# Designing a nanobody against the molecular chaperone Tir

Target, bacterial molecular chaperone Tir: MEMFDGFISAIASEFKIRFHKDMQGSYTTNIEFDNNRSQEVLITLSKDEAGDRIINYYSIVGRLRKDLAELYKYCLQLNTTLDYGALALLDDTLILRNSILLRDCDPVRFMKSLSFIAAKADELEEVLIKENIY

Starting nanobody (both chains are numbered sequentially): QVQLQESGGGLVQAGGSLRLSCAASGTDAVVISFGWYRQAPGKERELVAGIDLLGDKTYADSVKSRFTISRDNAKNTVYLQMNSLKPEDTAVYYCAAKVGRDRYEDYWGQGTQVTVSS

Backbone model:
């Protein structure tokens, strides 16, 4: 936990980004875009099967109103085009998520992928959820 | 406005079980995380169990192996199964939730009383 908190603090300092730590020790932040839009990213810590610490970060695309096989197939196909992360379904909630080993992570690389996750989740929410395509 | 409604509290003998439920309503947004807290008279409110959107769970040491938290995302509902209850588990139990996209705000229920008699 201390190494994780230290990493988040370093990012906050280097990139002048505010993080909010919740009651469980996870973080949230809003990534702001030039058009007054922003997207929340959630950041948690877990362990892999070998016991190594993994930073998980994800952004919510939206809640799906319909259980449609063609939508799930489309999301799987979209995954092949993503520079970072993958779309995943948690019950009816579509998220875009990525994971990296804590010990291998540096602030610049982390922020590049985190920014991508935020921007793409915002884009896909507009296309897939708010435009009511699915 | 997000509202949290707890249910399932009551009076139970030591060794017994209760299941608490808490449903979030008043929003189309996803509930990021739920937590169960408890407060006994004269004591500070403490985290009992928490669960995030990914399903990762946290428990206070005093309730590990006896309590189980779970969530149903489609219903915006969190549950706390409390087994092998002890008199020291007596408290008002509060549901808390963080809801996405509306900043870093936590929402709280009004609480439900759990009383464990010896």
């Amino acid at each position: 936990m201390e190494m994780f908190d230290g990493f988040i603090s370093a990012i906050a300092s280097e990139f002048k980004i505010r993080f909010h730590k919740d009651m469980q020790g996870s973080y949230t932040t809003n990534i702001e875009f030039d058009n007054n839009r922003s997207q929340e990213v959630l950041i948690t810590l877990s362990k892999d099967e070998a016991g190594d610490r993994i930073i998980n970060y994800y952004s919510i695309v939206g809640r799906l109103r319909k259980d449609l096989a063609e939508l799930y197939k489309y999301c799987l196909q979209l995954n092949t085009t993503l520079d970072y992360g993958a779309l995943a379904l948690l019950d009816d909630t579509l998220i875009l998520r990525n994971s990296i080993l804590l010990r291998d992570c540096d602030p610049v690389r982390f922020m590049k992928s985190l920014s991508f996750i935020a921007a793409k989740a915002d884009e896909l929410e507009e296309v897939l959820i708010k435009e009511n395509i699915y | 406005q997000v509202q949290l409604q707890e249910s399932g509290g009551g009076l139970v003998q030591a060794g017994g079980s209760l299941r608490l439920s808490c449903a979030a309503s008043g929003t189309d947004a996803v509930v990021i995380s739920f937590g169960w807290y408890r407060q006994a008279p004269g004591k500070e409110r403490e985290l009992v169990a928490g669960i995030d959107l990914l399903g990762d769970k946290t428990y206070a040491d005093s309730v590990k192996s006896r309590f189980t938290i779970s969530r149903d995302n489609a219903k915006n509902t969190v549950y706390l199964q409390m087994n092998s209850l002890k008199p020291e588990d007596t408290a008002v139990y509060y549901c808390a939730a963080k809801v996405g996209r509306d900043r870093y705000e936590d929402y709280w229920g009004q609480g439900t009383q759990v009383t464990v008699s010896s």

All structures and outcomes here come from computed predictions of the interface, not from measurements of binding.

## 1. R101N and D106Y

Problem: How does the starting nanobody fare with R101N and D106Y, both in CDR3?

Solution: Predicted affinity is higher. N101 keeps a backbone hydrogen bond to target E40 but gives up arginine's hydrogen bond to target Q39 and salt bridge with E125. D106 only grazed target M23, whereas Y106 packs against target D22, and this added packing may outweigh the losses. The variant becomes the current lead.

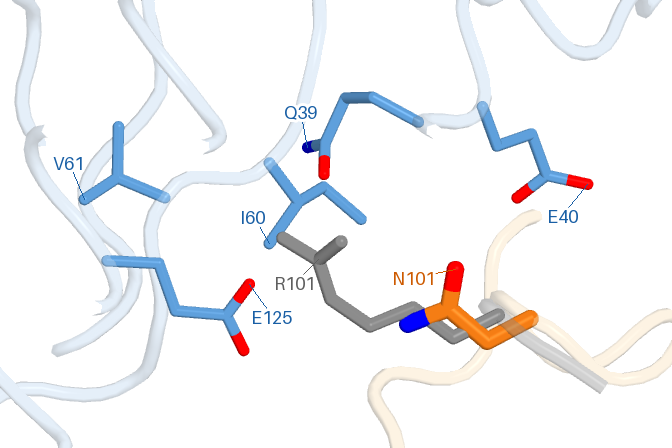
R101N near target Q39, E40 and E125, with the old side chain gray, the new one orange and target residues blue. Dashes in these pictures mark polar contacts in a single prediction; a bond that most other predictions lack is treated as absent in the text.

## 2. F34N, D56S and K98S

Problem: What happens with F34N in CDR1, D56S in CDR2 and K98S in CDR3?

Solution: The variant ranks worse and is dropped. N34 preserves the backbone hydrogen bond to target Q24, while S56 loses a faint contact with target T44 and S46. Short, neutral S98 forfeits lysine's packing on target T28 and salt bridge with E40, a plausible cost.

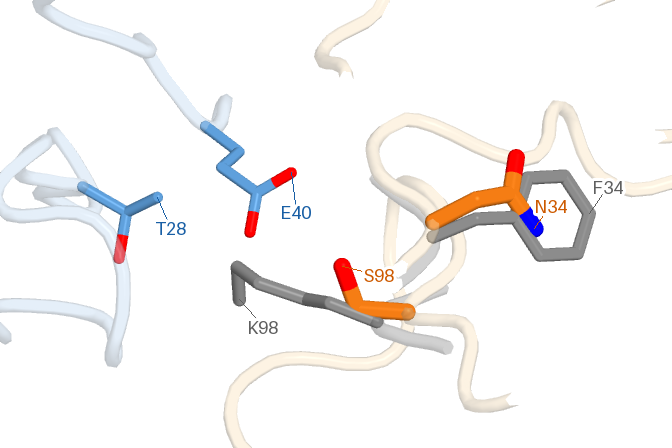
K98S and F34N, shown with target T28 and E40.

## 3. L54I and G100R

Problem: How does L54I in CDR2 combine with G100R in CDR3?

Solution: Predicted affinity is far lower, so the current lead stands. Beforehand, L54 packs against target Y58 and G100 brushes target E40. The variant has no reliable docked structure, so contacts cannot explain the drop.

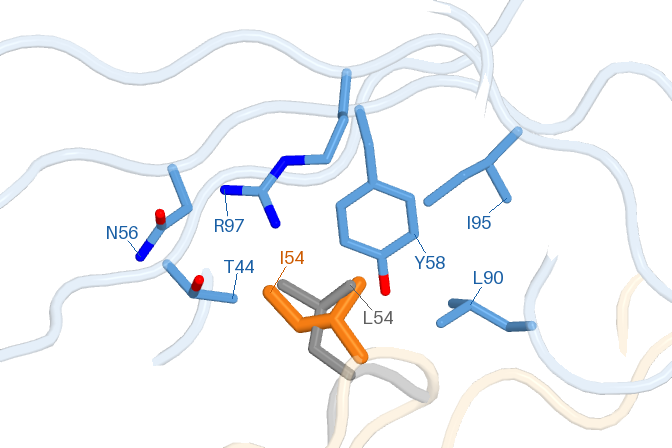
L54I among target T44, N56 and Y58.

## 4. A29W and S33T

Problem: What comes of the CDR1 mutations A29W and S33T?

Solution: The pair ranks worse and is discarded. A29 had no lasting contact, and S33 only skimmed target Q24. Added bulk might disturb the loop, but the new binding geometry is too uncertain to tell.

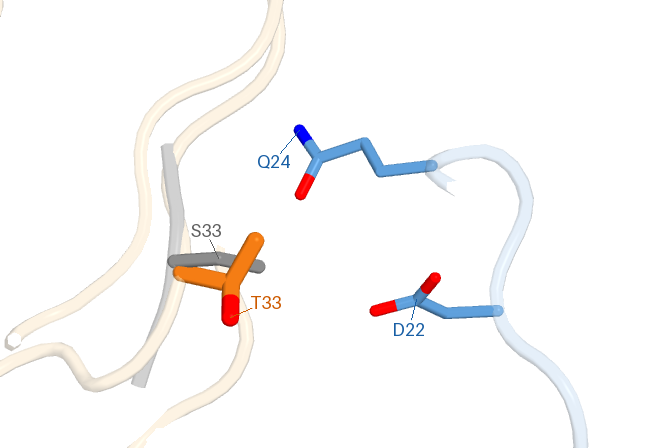
S33T beside target D22 and Q24.

## 5. N101M and Y104P

Problem: How does CDR3 respond to N101M and Y104P?

Solution: Predicted affinity falls sharply, and neither is kept. In the current lead, N101's backbone bonds to target E40 and Y104 packs against target H20 and T28. No dependable pose emerges afterward; proline may force an unsuitable bend on this stretch of loop.

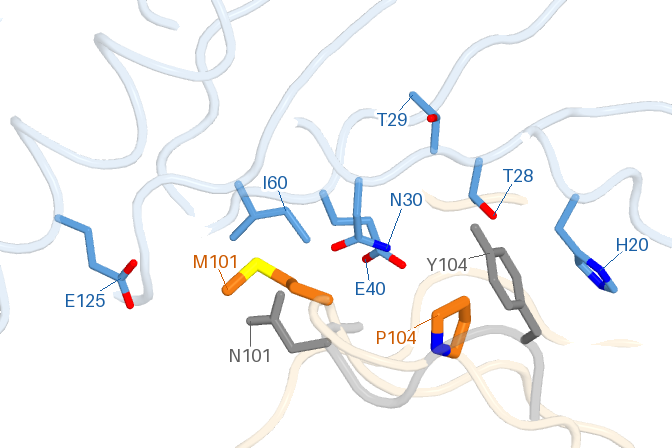
Y104P and N101M laid onto the earlier pose, with target H20, T28 and E40.

## 6. G35R and D52S

Problem: Where do G35R in CDR1 and D52S in CDR2 leave the design?

Solution: It ranks far worse, and both are rejected. G35 lay at the edge of target Q24, and D52 lightly touched target T44. A long arginine may not fit where glycine sat, though the variant cannot be placed with confidence.

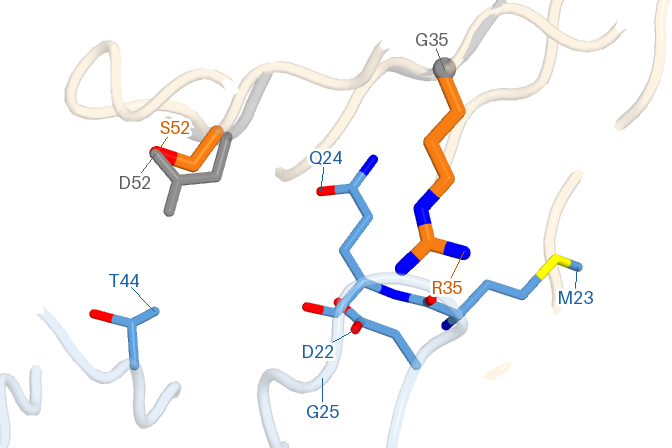
G35R and D52S laid onto the earlier pose, with target Q24 and T44.

## 7. K98T and Y104T

Problem: What is the effect of K98T and Y104T in CDR3?

Solution: Predicted affinity is lower, leaving the current lead in place. T104 hydrogen-bonds to target T28 and E40 instead of packing on H20 and T28. T98 loses lysine's packing and its salt bridge with target E40, and N101's backbone bond to that glutamate disappears too. The new polar contacts apparently do not compensate.

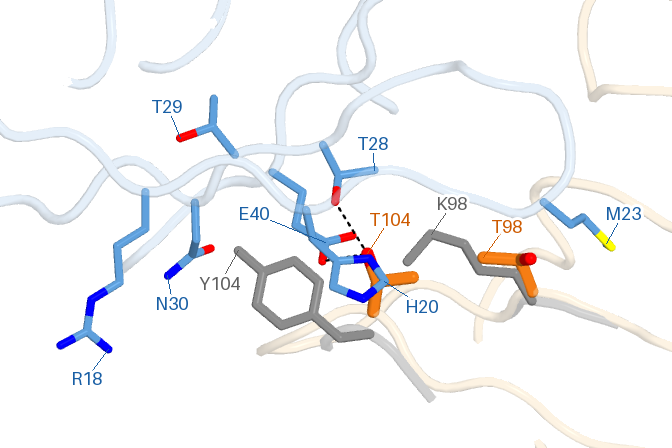
Y104T and K98T, with target H20, T28 and E40.

## 8. V30T, G50D and R103Q

Problem: How do V30T in CDR1, G50D in CDR2 and R103Q in CDR3 fare together?

Solution: They rank far worse and are set aside. Originally V30 packs against target I60, R63 and T93, G50 grazes target Q24, and R103 rests on target N30. A hydroxyl against I60 or a charge near Q24 could be costly, but without a trustworthy pose the cause stays open.

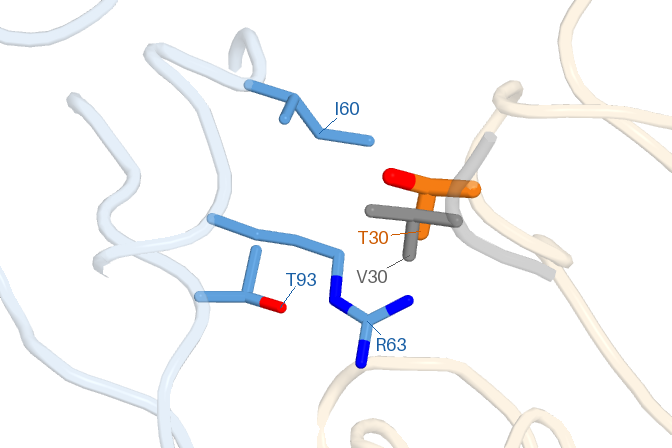
V30T beside target I60, R63 and T93.

## 9. L54I and D56V

Problem: What happens when L54I is paired with D56V in CDR2?

Solution: Predicted affinity rises, making this the current lead. L54 packed only against target Y58; I54 also reaches target T44 and N56. V56 packs on target T44 and S46, which aspartate hardly touched. Branched nonpolar side chains seem to suit these strands, even though N73 loses its hydrogen bond to target D91, and K98 its packing on target T28 and salt bridge with E40.

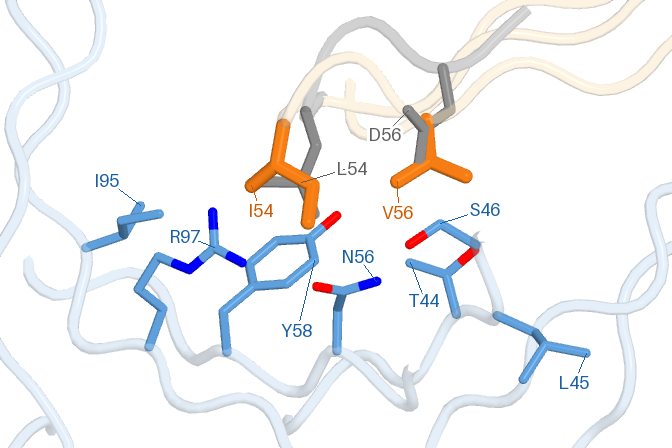
L54I and D56V against target T44, S46, N56 and Y58.

## 10. G50E and I54S

Problem: How does CDR2 take G50E and I54S?

Solution: The variant ranks far worse and is abandoned. G50E puts a large acidic group near target Q24, while I54S removes most of the side chain that covered target T44, N56 and Y58. Either could be harmful, and no convincing pose separates them.

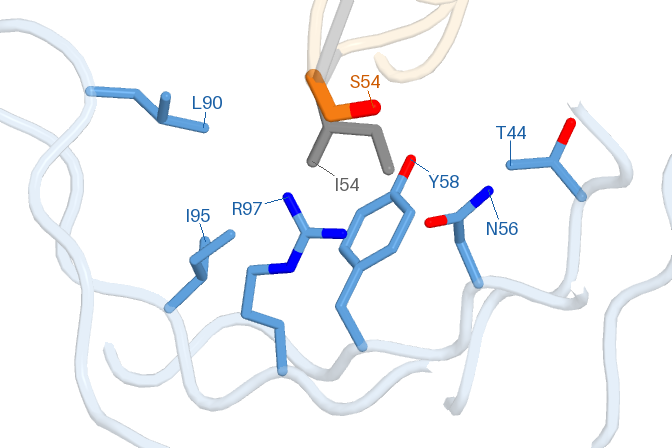
I54S laid onto the earlier pose, with target T44, N56 and Y58.

## 11. I32L, F34L and Y106F

Problem: What follows from I32L and F34L in CDR1, plus Y106F in CDR3?

Solution: Predicted affinity is much lower, and none carries forward. In the current lead, I32 packs against target L42, F34's backbone bonds to target Q24, and Y106 covers target D22 and M23. The swaps are chemically mild, yet the docking becomes uncertain, and contacts do not reveal why.

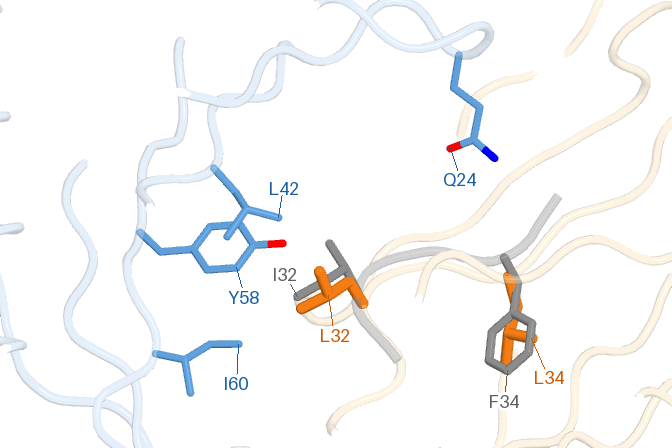
I32L and F34L, with target Q24, L42 and I60.

## 12. D28K, G50D and I51V

Problem: How does D28K in CDR1 fare alongside G50D and I51V in CDR2?

Solution: This combination ranks far worse, so the current lead remains. K28, like aspartate, only brushes target R63, though their charges now match. D50 packs against and hydrogen-bonds to target Q24, which also gains a bond from binder Y37 but loses those faint or backbone contacts it had with binder positions 51 and 34, respectively. V56 also leaves target T44. Filling the space beside G50 may displace contacts worth more than the new ones.

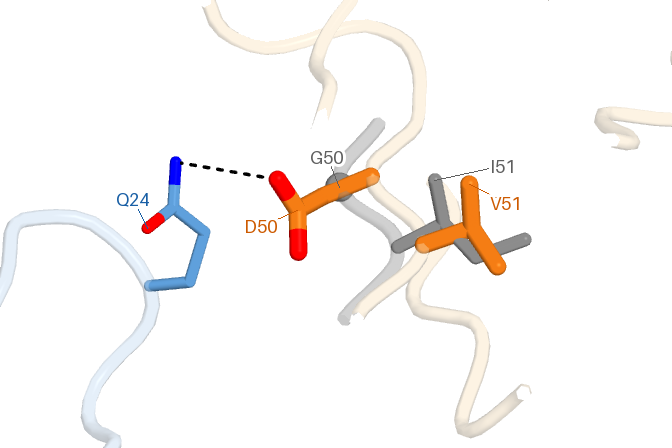
G50D and I51V beside target Q24.

## 13. S33R and I54P

Problem: What do S33R in CDR1 and I54P in CDR2 bring?

Solution: Predicted affinity drops steeply, and both are discarded. S33 only skimmed target Q24, while I54 packed against target T44, N56 and Y58. Proline could distort that packing, or arginine could crowd the interface; the pose is too unreliable to decide.

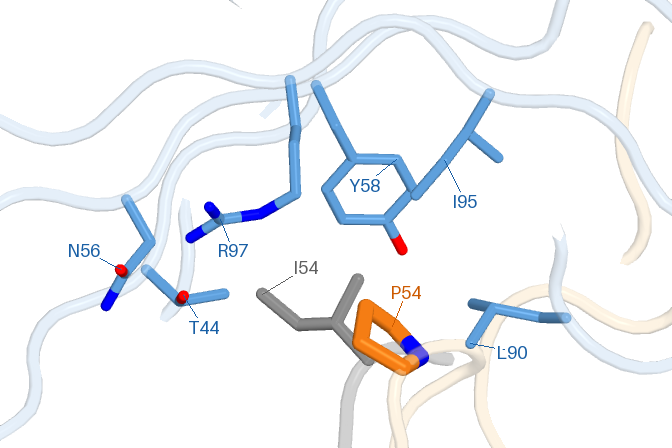
I54P among target T44, N56 and Y58.

## 14. G100R and R103P

Problem: What happens with G100R and R103P in CDR3?

Solution: The variant ranks better and takes over as the current lead. Where glycine merely grazed target E40, R100 packs on target I60, hydrogen-bonds to its backbone and forms a salt bridge with helical E125. P103 lightly touches target T28, N30 and E40, where R103 no longer held a steady contact. V30 gains packing on target T93, while V56 loses target T44 and Y104 loses target T28. Both mutations from variant 3 are now present, so their value appears to depend on the surrounding residues.

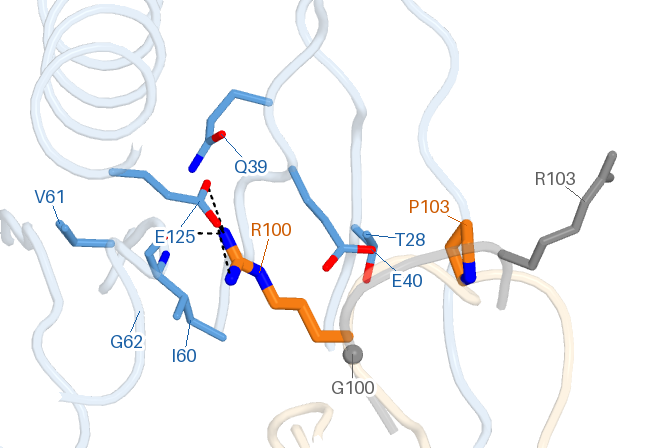
G100R and R103P, with target T28, E40, I60 and E125.

## 15. V30I, I32V and K98R

Problem: How do V30I and I32V in CDR1 work with K98R in CDR3?

Solution: Predicted affinity is higher, and all three join the current lead. The larger I30 adds target G62 to valine's packing on I60, R63 and T93, while the smaller V32 still meets target L42. R98 trades lysine's hydrogen bond to target T28 for a salt bridge with E40. Fuller packing and the restored charge pair may both contribute.

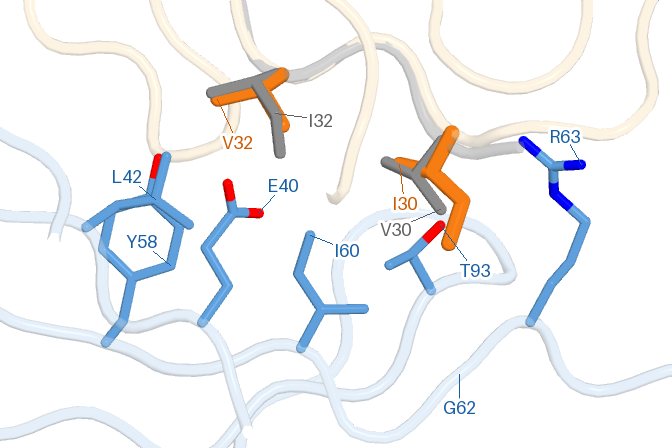
V30I and I32V against target L42, I60, G62, R63 and T93.

## 16. A29R and Y104G

Problem: What results from A29R in CDR1 and Y104G in CDR3?

Solution: The ranking is about the same, and the current lead stays. R29, like alanine, just brushes target R63. G104 gives up tyrosine's packing on target H20, and P103 loses its backbone bond there. New hydrogen bonds, from A74's backbone to target D91 and from R98 to target T28, may offset this.

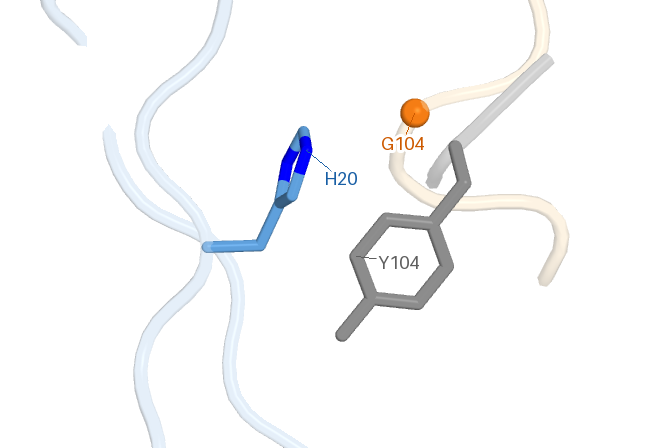
Y104G beside target H20.

## 17. A29R and S33L

Problem: How does A29R fare with S33L, its fellow in CDR1?

Solution: Predicted affinity is essentially unchanged, so neither is adopted. R29 again only grazes target R63. L33 packs on target D22, where serine had skimmed Q24. Hydrogen bonds appear from D52, A74's backbone and R98 to target Y58, D91 and T28, respectively, so the contacts do not explain the lack of gain.

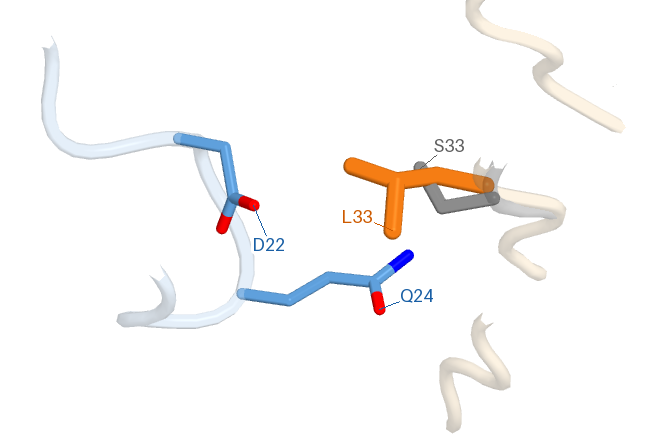
S33L beside target D22 and Q24.

## What this target favors

The best design is variant 15, which ranks far better than the start and has a confidently predicted interface. It carries V30I, I32V, L54I, D56V, K98R, G100R, R101N, R103P and D106Y.

Final nanobody: QVQLQESGGGLVQAGGSLRLSCAASGTDAIVVSFGWYRQAPGKERELVAGIDLIGVKTYADSVKSRFTISRDNAKNTVYLQMNSLKPEDTAVYYCAARVRNDPYEYYWGQGTQVTVSS

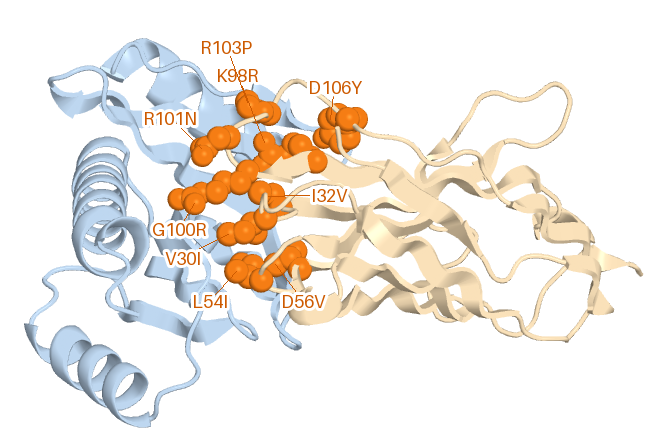
The whole final complex, with the target pale blue, the binder pale orange and the changed side chains as orange spheres.

The predictions favor nonpolar packing across the target's strands: binder I30 and V32 over target I60 and L42, and binder L53, I54 and V56 over target Y58, N56 and S46. They favor long, positive side chains at binder 98 and 100, reaching target E40 and E125. Binder Y106 and W108 cover target M23, while backbone hydrogen bonds join binder F34, N101 and P103 to target Q24, E40 and H20. Binder positions 29 and 104 tolerate some change.

The predictions disfavor variants with acidic residues at binder 50, arginine at 35, serine or proline at 54, or short polar residues at 98. Because every mutation came with companions, these preferences are inferences from combinations.